# Shaping a minibinder against an anti-sigma factor antagonist

The target is an anti-sigma factor antagonist from Leeia.

Target sequence: MQASYTVNGAVATVTLAGRFDFNAHREFRDAIDRALAESAVRQLVLDFRAVDYIDSSALGMLMLLKEKADNNHKQVTLSHCTGSARQVLEIANFSKLFVMD

Starting binder: QILSDEELRLNVSFMMRYFKYMIRSSGGDREKVKRAYEQIISDLRKAEGNPELIEEAKREFKRVYEDFLNQ

Computed backbone of the complex, before any changes:
């Protein structure tokens, strides 16, 4: 999995590509930690447009991200969730936890 | 790439967080929880790290799953 990070104003966008799985969390975690440390950033957007697979460990990591963001008073949006990744997130009831566009 | 023991334990903790959420949110739906359990075991088979920790994790998830079935 590849993870890239950009900041535009108060919005940090983390763009993910490939398989978000058990062996790929370090790049995601590093990007998130940097975004949460940015005092000017108020919203994180996780862009799933190029994600083709999500496993159970990644779902748990997204839940922990939500908790950390709430503790830092930052919003989290999951964007461009389509195809099989969308289905996994909906089956896991993540629409109850996240803003999903 | 082989995960360190610390990273492996951390990622297992993420998986357990998800599984407990799934059980809690399932409304007792045994098929939904069974599918989540099977996915977790499948994901652990793909994990690259200390095999003793991976087997320990599988036993922990099995225990949590069996506790759910007995409710």
């Amino acid at each position: 999995m590849q993870a890239s990070y950009t900041v535009n104003g108060a919005v940090a966008t983390v763009t993910l590509a490939g398989r978000f799985d058990f062996n790929a969390h370090r790049e995601f975690r590093d990007a998130i930690d940097r975004a949460l440390a940015e005092s000017a950033v108020r919203q994180l957007v996780l862009d799933f447009r190029a994600v083709d697979y999500i496993d159970s460990s990644a779902l748990g990591m997204l839940m922990l991200l939500k908790e950390k963001a709430d503790n830092n008073h930052k919003q989290v949006t999951l964007s461009h969730c389509t195809g099989s990744a969308r289905q996994v997130l909906e089956i896991a009831n993540f629409s109850k936890l996240f803003v999903m566009d | 790439q082989i995960l360190s023991d610390e990273e492996l334990r951390l990622n297992v903790s993420f998986m357990m967080r998800y599984f407990k959420y799934m059980i809690r949110s399932s409304g007792g739906d045994r098929e939904k929880v069974k599918r989540a359990y099977e996915q977790i075991i499948s994901d652990l088979r793909k994990a690259e790290g200390n095999p003793e920790l991976i087997e320990e994790a599988k036993r922990e998830f099995k225990r949590v799953y069996e506790d759910f079935l007995n409710q």

All structures and binding effects described here are computational predictions; none was measured in a laboratory.

## Along the binder's first helix

The binder bearing Met15His/Tyr21Phe is predicted to outperform the starting design and becomes the current lead. Met15 lay against target Phe22 and Ser57; histidine leaves Phe22 but hydrogen bonds to Ser56 and the Ser57 backbone. Phe21 gives up tyrosine's hydrogen bond to the target's Asn93 backbone, keeps its packing on Met63, Asn93 and Leu97, and adds Phe94. A polar group near serines and a plain ring among oily side chains both make sense, and either could explain the gain.

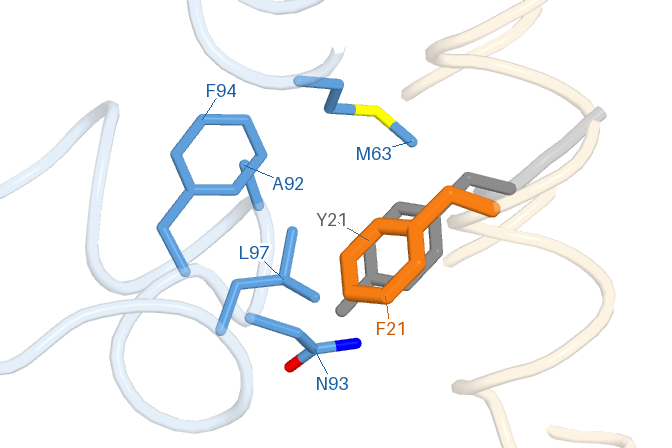
Tyr21Phe beside target Met63, Asn93, Phe94 and Leu97, with the old side chain gray, the new one orange and target residues blue. Only one of the repeated predictions is pictured each time, with dashes for its possible hydrogen bonds; the text goes by what most predictions agree on, which may be fewer bonds.

Here's what Phe14Arg/Ser26Ala does to this binder: it sharply lowers predicted affinity. The model can no longer place the binder with confidence. Binder Ser26 only grazed target Asn93, whereas Phe14 covered Phe22, Ser57, Gly60 and Met61. Putting a charge on that largely nonpolar patch is the likelier problem.

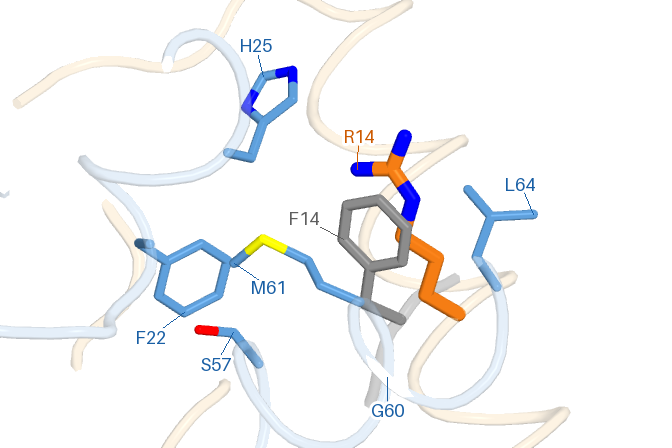
Phe14Arg with target Phe22, Ser57, Gly60 and Met61.

With Ser25Thr/Lys32Gln, predicted binding comes out stronger than for the current lead, and both mutations stay. Binder Thr25 retains serine's hydrogen bonds to target Asn93 and Lys96, the latter through its own backbone, and now packs against Lys96 too. Gln32 bonds to Asn93 just as lysine did. Threonine's extra methyl may improve the fit, though removing the lysine's charge could also matter.

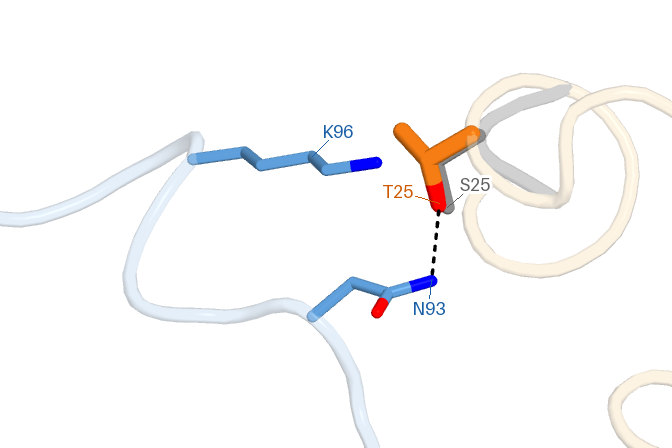
Ser25Thr next to target Asn93 and Lys96.

The Ser26Ala/Ile40Val variant performs about like the current lead in the predictions and is not kept. Before and after, binder position 26 only brushes target Asn93, and position 40 only brushes Ser56. Alanine's apparent harmlessness here points to Arg14 as the cause of the earlier collapse.

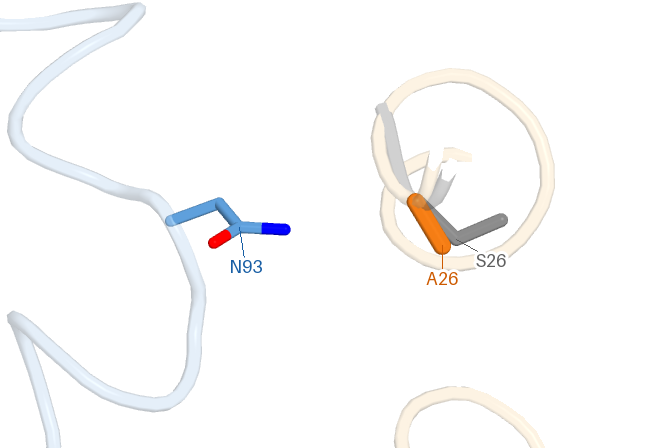
Ser26Ala near target Asn93.

## Facing target Phe22, Gly60 and Glu67

Introducing Asn11Met/Phe14Tyr lowers predicted affinity, so the current lead stands. Methionine rests on target Phe22 as asparagine did, and tyrosine covers the same Phe22, Ser57, Gly60 and Met61 as phenylalanine. These unchanged contacts don't explain the drop.

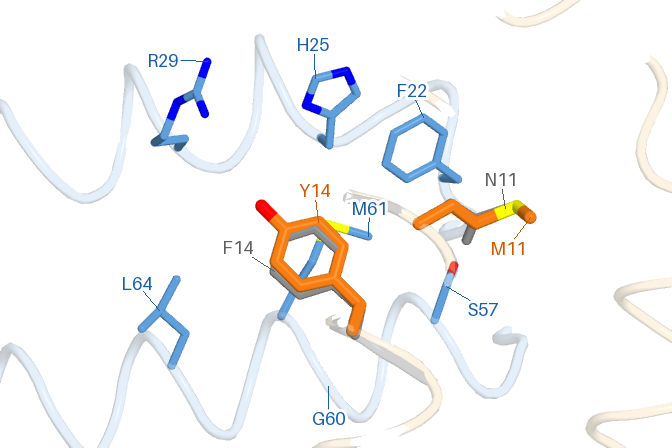
Phe14Tyr and Asn11Met with target Phe22, Ser57, Gly60 and Met61.

With Phe14Tyr/Arg17Lys, computed binding is about equal to that of the current lead, which stays in place. Tyrosine again matches phenylalanine's contacts, while lysine preserves arginine's packing on target Met63 and its salt bridge to Glu67. Both look like interchangeable substitutions in this setting.

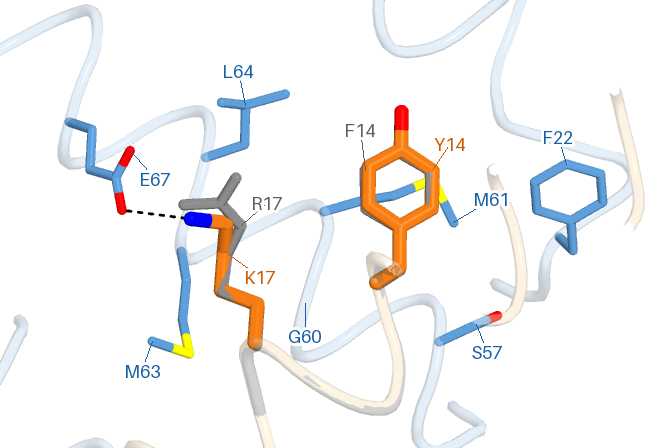
Phe14Tyr and Arg17Lys with target Phe22, Gly60, Met63 and Glu67.

The binder carrying His15Gln/Arg17Lys/Gln39Met is predicted to beat the current lead and takes its place. Gln15 loses histidine's bond to the target's Ser57 backbone, but keeps the one to Ser56 and reaches Phe22. Lys17 holds the Glu67 salt bridge while leaving Met63. On the binder's second helix, Gln39 scarcely met target Ser56, whereas methionine packs against both Asp55 and Ser56. Since Lys17 was just part of a neutral pair, positions 15 and 39 are the likelier contributors.

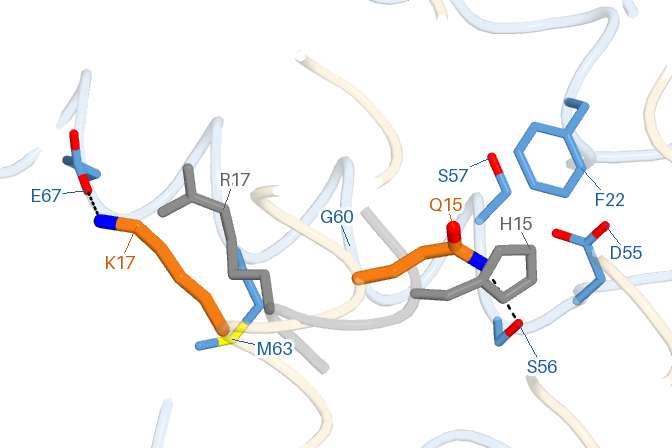
His15Gln and Arg17Lys with target Phe22, Ser56, Ser57 and Glu67.

## Around target Asp55 and Asn93

The effect of Leu10Asp/Ile40Leu/Asp43Glu is to lower predicted affinity, and it is set aside. Binder position 10 trades leucine's contact with target Arg29 for aspartate against Phe22, an awkward neighbor for a charge. Leu40 touches target Ser56 more fully than isoleucine did. Glu43 keeps aspartate's hydrogen bonds to Ser56 but remains near the like-charged Asp55, which binder Met39 no longer touches. Charge placement or crowding could be responsible.

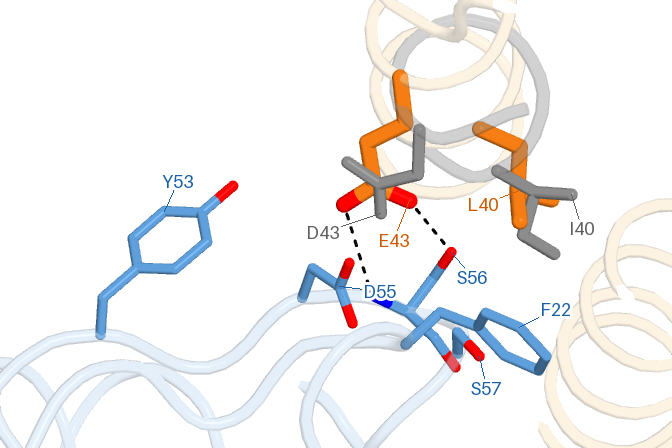
Asp43Glu and Ile40Leu beside target Asp55 and Ser56.

With Gln1Phe/Thr25Phe, modelled binding comes out weaker than for the current lead. Neither phenylalanine finds a lasting contact. Binder Gln1 only skimmed target Asn23 and Arg26, but Thr25 hydrogen bonded to Asn93 and packed on Asn93 and Lys96. Losing that small polar anchor is probably the greater cost.

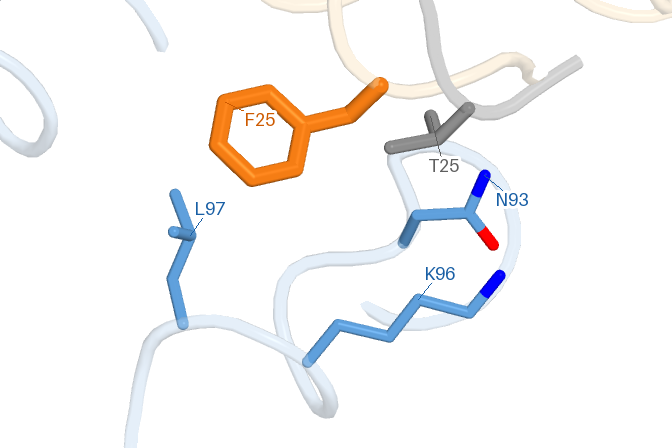
Thr25Phe near target Asn93, Lys96 and Leu97.

## The patch around target Gly60

Tried on the present background, Asn11Met/Phe14Tyr is predicted to outperform the current lead, and it is carried forward. The starting geometry is different this time. Binder Asn11 had only a glancing contact with the target, and Phe14 had shifted onto Gly60, Met63, Leu64 and Glu67. Met11 now packs on target Phe22, and Tyr14 occupies the Phe22, Ser57, Gly60 and Met61 patch. The pair may help by restoring packing that the earlier lead already had, which shows how much a mutation's value can depend on its neighbors.

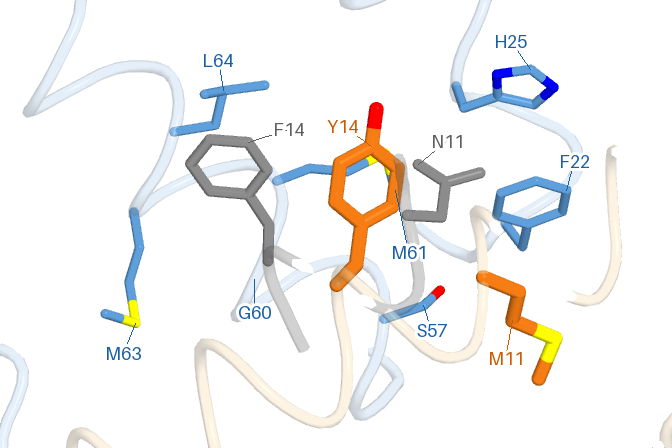
Phe14Tyr and Asn11Met with target Phe22, Gly60, Met61, Met63 and Leu64.

Here's what Tyr14Trp/Lys17Arg/Gln32Leu does: it reduces predicted affinity. Tryptophan keeps tyrosine's contacts and extends to target His25, Arg29 and Leu64, while arginine retains the Glu67 salt bridge and also touches Leu64. Leucine, however, cannot make Gln32's hydrogen bond to target Asn93. That loss, or an oversized ring, may outweigh the broader contact.

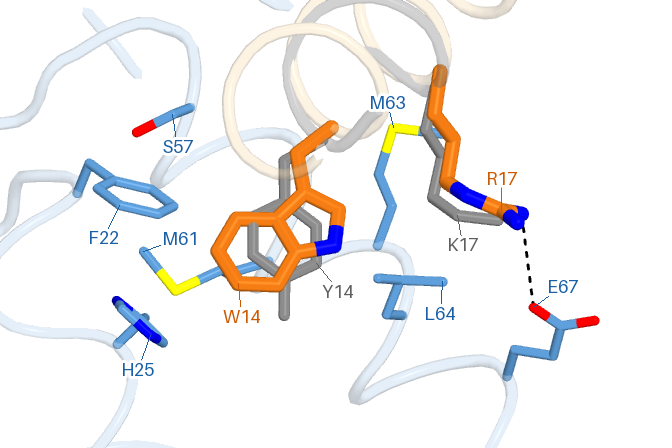
Tyr14Trp and Lys17Arg with target Phe22, His25, Leu64 and Glu67.

With Tyr14Asn/Thr25Ser, predicted binding falls below that of the current lead. Of the patch tyrosine covered, asparagine reaches only target Gly60. Binder Ser25 keeps threonine's hydrogen bonds but stops packing on target Lys96. Both side chains are smaller, and the surface they leave uncovered plausibly explains the decline.

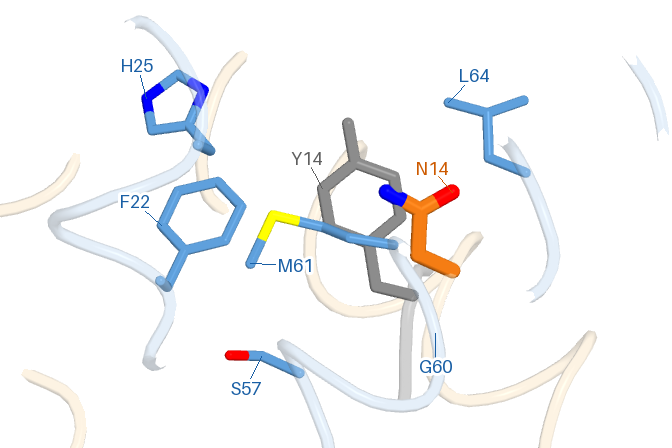
Tyr14Asn with target Phe22, Ser57, Gly60 and Met61.

## From target Ser56 to Phe94

The binder bearing Met39Arg/Asp43His is predicted to fall far short of the current lead. The chemistry looks attractive, since His43 replaces a repulsion from target Asp55 with a hydrogen bond, and Arg39 bonds to the Ile54 backbone. But Asp43's bonds to the side chain and backbone of target Ser56 disappear, as does Met39's packing on Asp55, Ser56 and Leu59. The grip around Ser56 appears to be worth much more than its replacements.

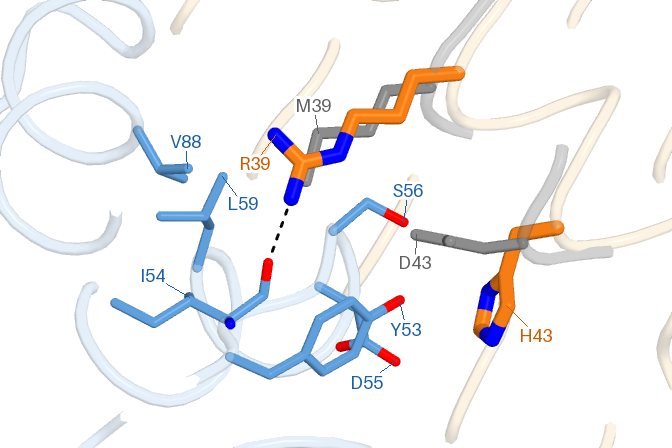
Met39Arg and Asp43His with target Ile54, Asp55, Ser56 and Leu59.

Making Glu7Arg/Tyr18Ile/Phe21Tyr lowers predicted affinity. Arg7 turns a salt bridge with target Arg26 into a meeting of like charges. Where Tyr18 lay on target Leu59 and Ala92, isoleucine leaves Ala92 and touches Ser56, Leu59, Met63 and Phe94. Tyr21 regains its bond to the target's Asn93 backbone, but binder Gln32 loses its own bond to Asn93. The charge reversal is a natural suspect, though it is not tested alone.

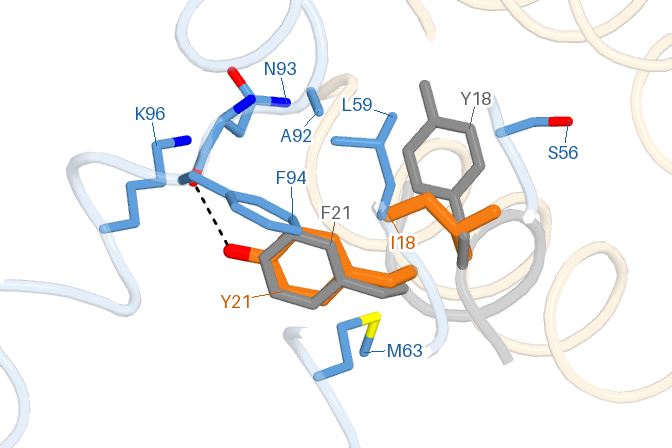
Phe21Tyr and Tyr18Ile with target Leu59, Met63, Ala92, Asn93 and Phe94.

With Tyr14Ser/Phe21Trp, computed binding is much weaker than for the current lead. Serine, like asparagine before it, shrinks the contacts of position 14 to target Gly60. Tryptophan meets the same Met63, Asn93, Phe94 and Leu97 as phenylalanine, while nearby binder Thr25 stops packing on target Lys96. The missing ring at 14 probably hurts, and extra bulk at 21 may compound it.

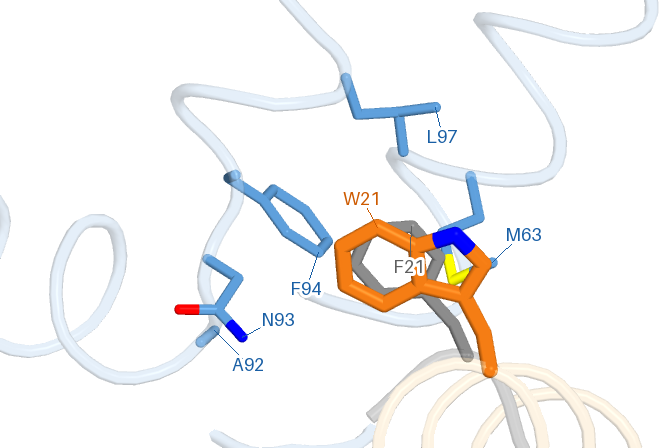
Phe21Trp among target Met63, Asn93, Phe94 and Leu97.

The Glu7Tyr/Tyr18Glu variant is predicted to underperform the current lead by a wide margin. Tyr7 abandons target Phe22 and the Arg26 salt bridge for His25. Glu18 brings a negative charge against the target's hydrophobic Leu59, Met63 and Phe94, where it has no charged partner. Binder Leu10, Met11 and Tyr14 all come off target Phe22, suggesting that the helix has shifted.

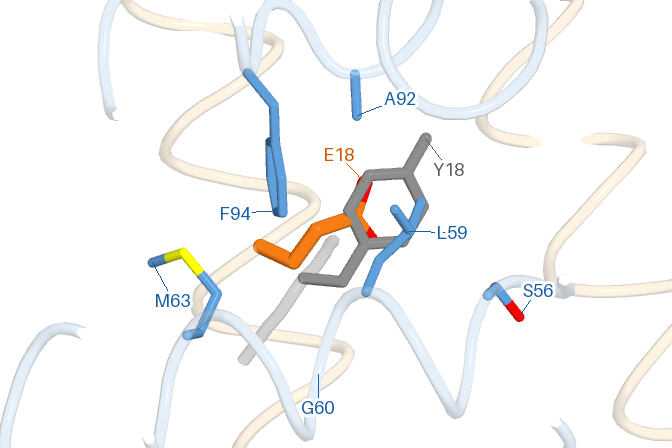
Tyr18Glu with target Leu59, Met63, Ala92 and Phe94.

As for Gln15Ser/Tyr18Leu, it weakens predicted binding. Ser15 still hydrogen bonds to target Ser56 and adds a bond to the Ser57 backbone, but lacks glutamine's packing on those residues. Leu18 behaves like isoleucine, giving up target Ala92 while touching Ser56, Leu59, Met63 and Phe94. Being hydrophobic may not be enough here, although the shorter residue at 15 could equally be at fault.

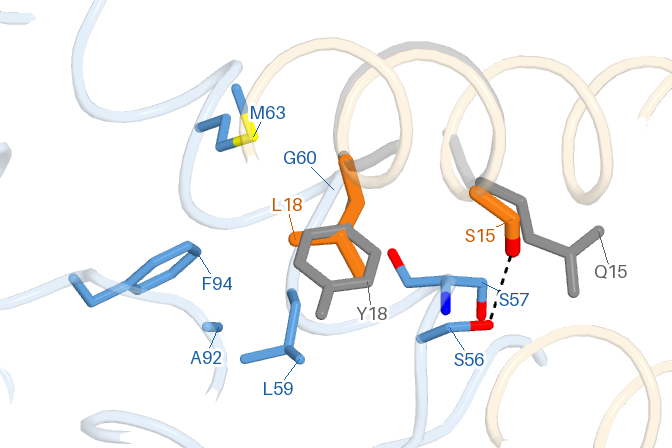
Tyr18Leu and Gln15Ser with target Ser56, Ser57, Leu59 and Ala92.

With Met39His/Gly49Ala, modelled binding is about level with the current lead, and the pair is not adopted. Histidine preserves methionine's packing on target Asp55 and Ser56, though not on Leu59. Binder position 49 sits in a loop and has no stable contact either way. Position 39 thus seems to allow some variety as long as it covers Asp55 and Ser56.

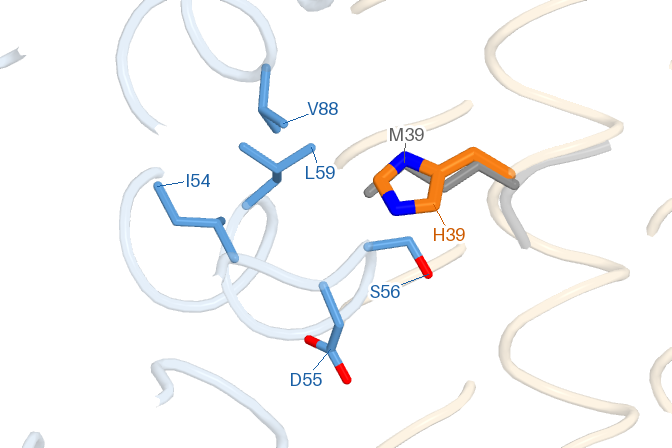
Met39His beside target Asp55, Ser56 and Leu59.

The binder bearing Glu7Arg/Tyr14Arg/Tyr18Lys is predicted to do far worse than the current lead, and no reliable bound arrangement emerges. It removes the acidic partner of target Arg26 and puts positive charges in place of the rings that covered Phe22, Gly60, Met61, Leu59 and Ala92. As with the earlier Arg14 variant, this largely nonpolar surface seems to take charge poorly.

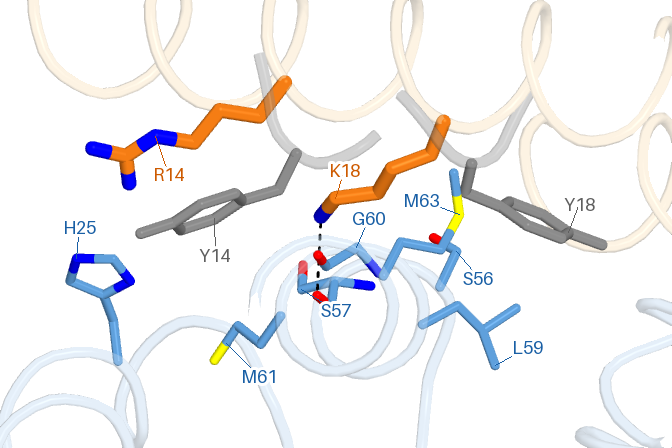
Tyr18Lys and Tyr14Arg with target Ser57, Leu59, Gly60 and Met61.

## The whole interface

The best design carries Asn11Met/Phe14Tyr/Met15Gln/Arg17Lys/Tyr21Phe/Ser25Thr/Lys32Gln/Gln39Met relative to the start. It is predicted to bind far better than the starting binder, with a confidently modelled interface.

Final binder: QILSDEELRLMVSYQMKYFKFMIRTSGGDREQVKRAYEMIISDLRKAEGNPELIEEAKREFKRVYEDFLNQ

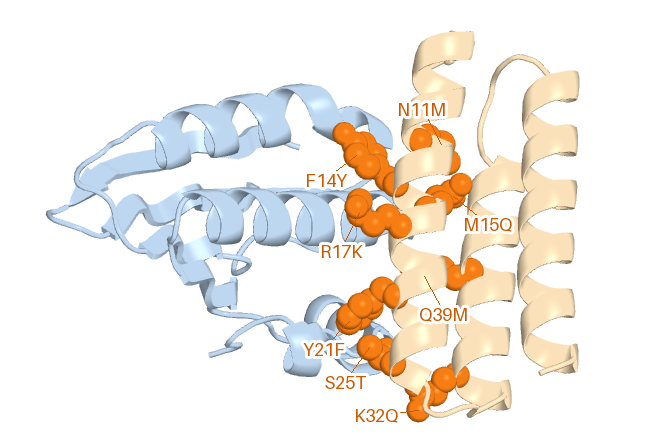
The final complex, with the target pale blue, the binder pale orange and the side chains that differ from the start shown as orange spheres.

## What this target wants from a binder

The predictions favor a row of aromatic rings on the binder's first helix: tyrosine or phenylalanine at 14 over target Phe22, Gly60 and Met61, tyrosine at 18 on Leu59 and Ala92, and phenylalanine at 21 against Met63, Phe94 and Leu97. Binder Leu3, Leu10 and Met11 add nonpolar cover on target Phe22, though the value of Met11 depends on the background.

Around that core, they favor well-matched polar partners. Binder Gln15 and Asp43 hydrogen bond to target Ser56, with methionine or histidine at 39 packed alongside. Binder Thr25 and Gln32 hold target Asn93. Glu7 on the binder pairs with target Arg26, and lysine or arginine at 17 pairs with Glu67.

The predictions argue against charges at binder positions 14 and 18, small residues at 14, a bulky ring at 25, and giving up the Arg26 salt bridge or the hydrogen bonds to Ser56 and Asn93. Tryptophan at 14 or 21 appears only in variants with weaker predicted binding. Because these mutations were tested in combinations, the overall pattern is firmer than the case for any single residue.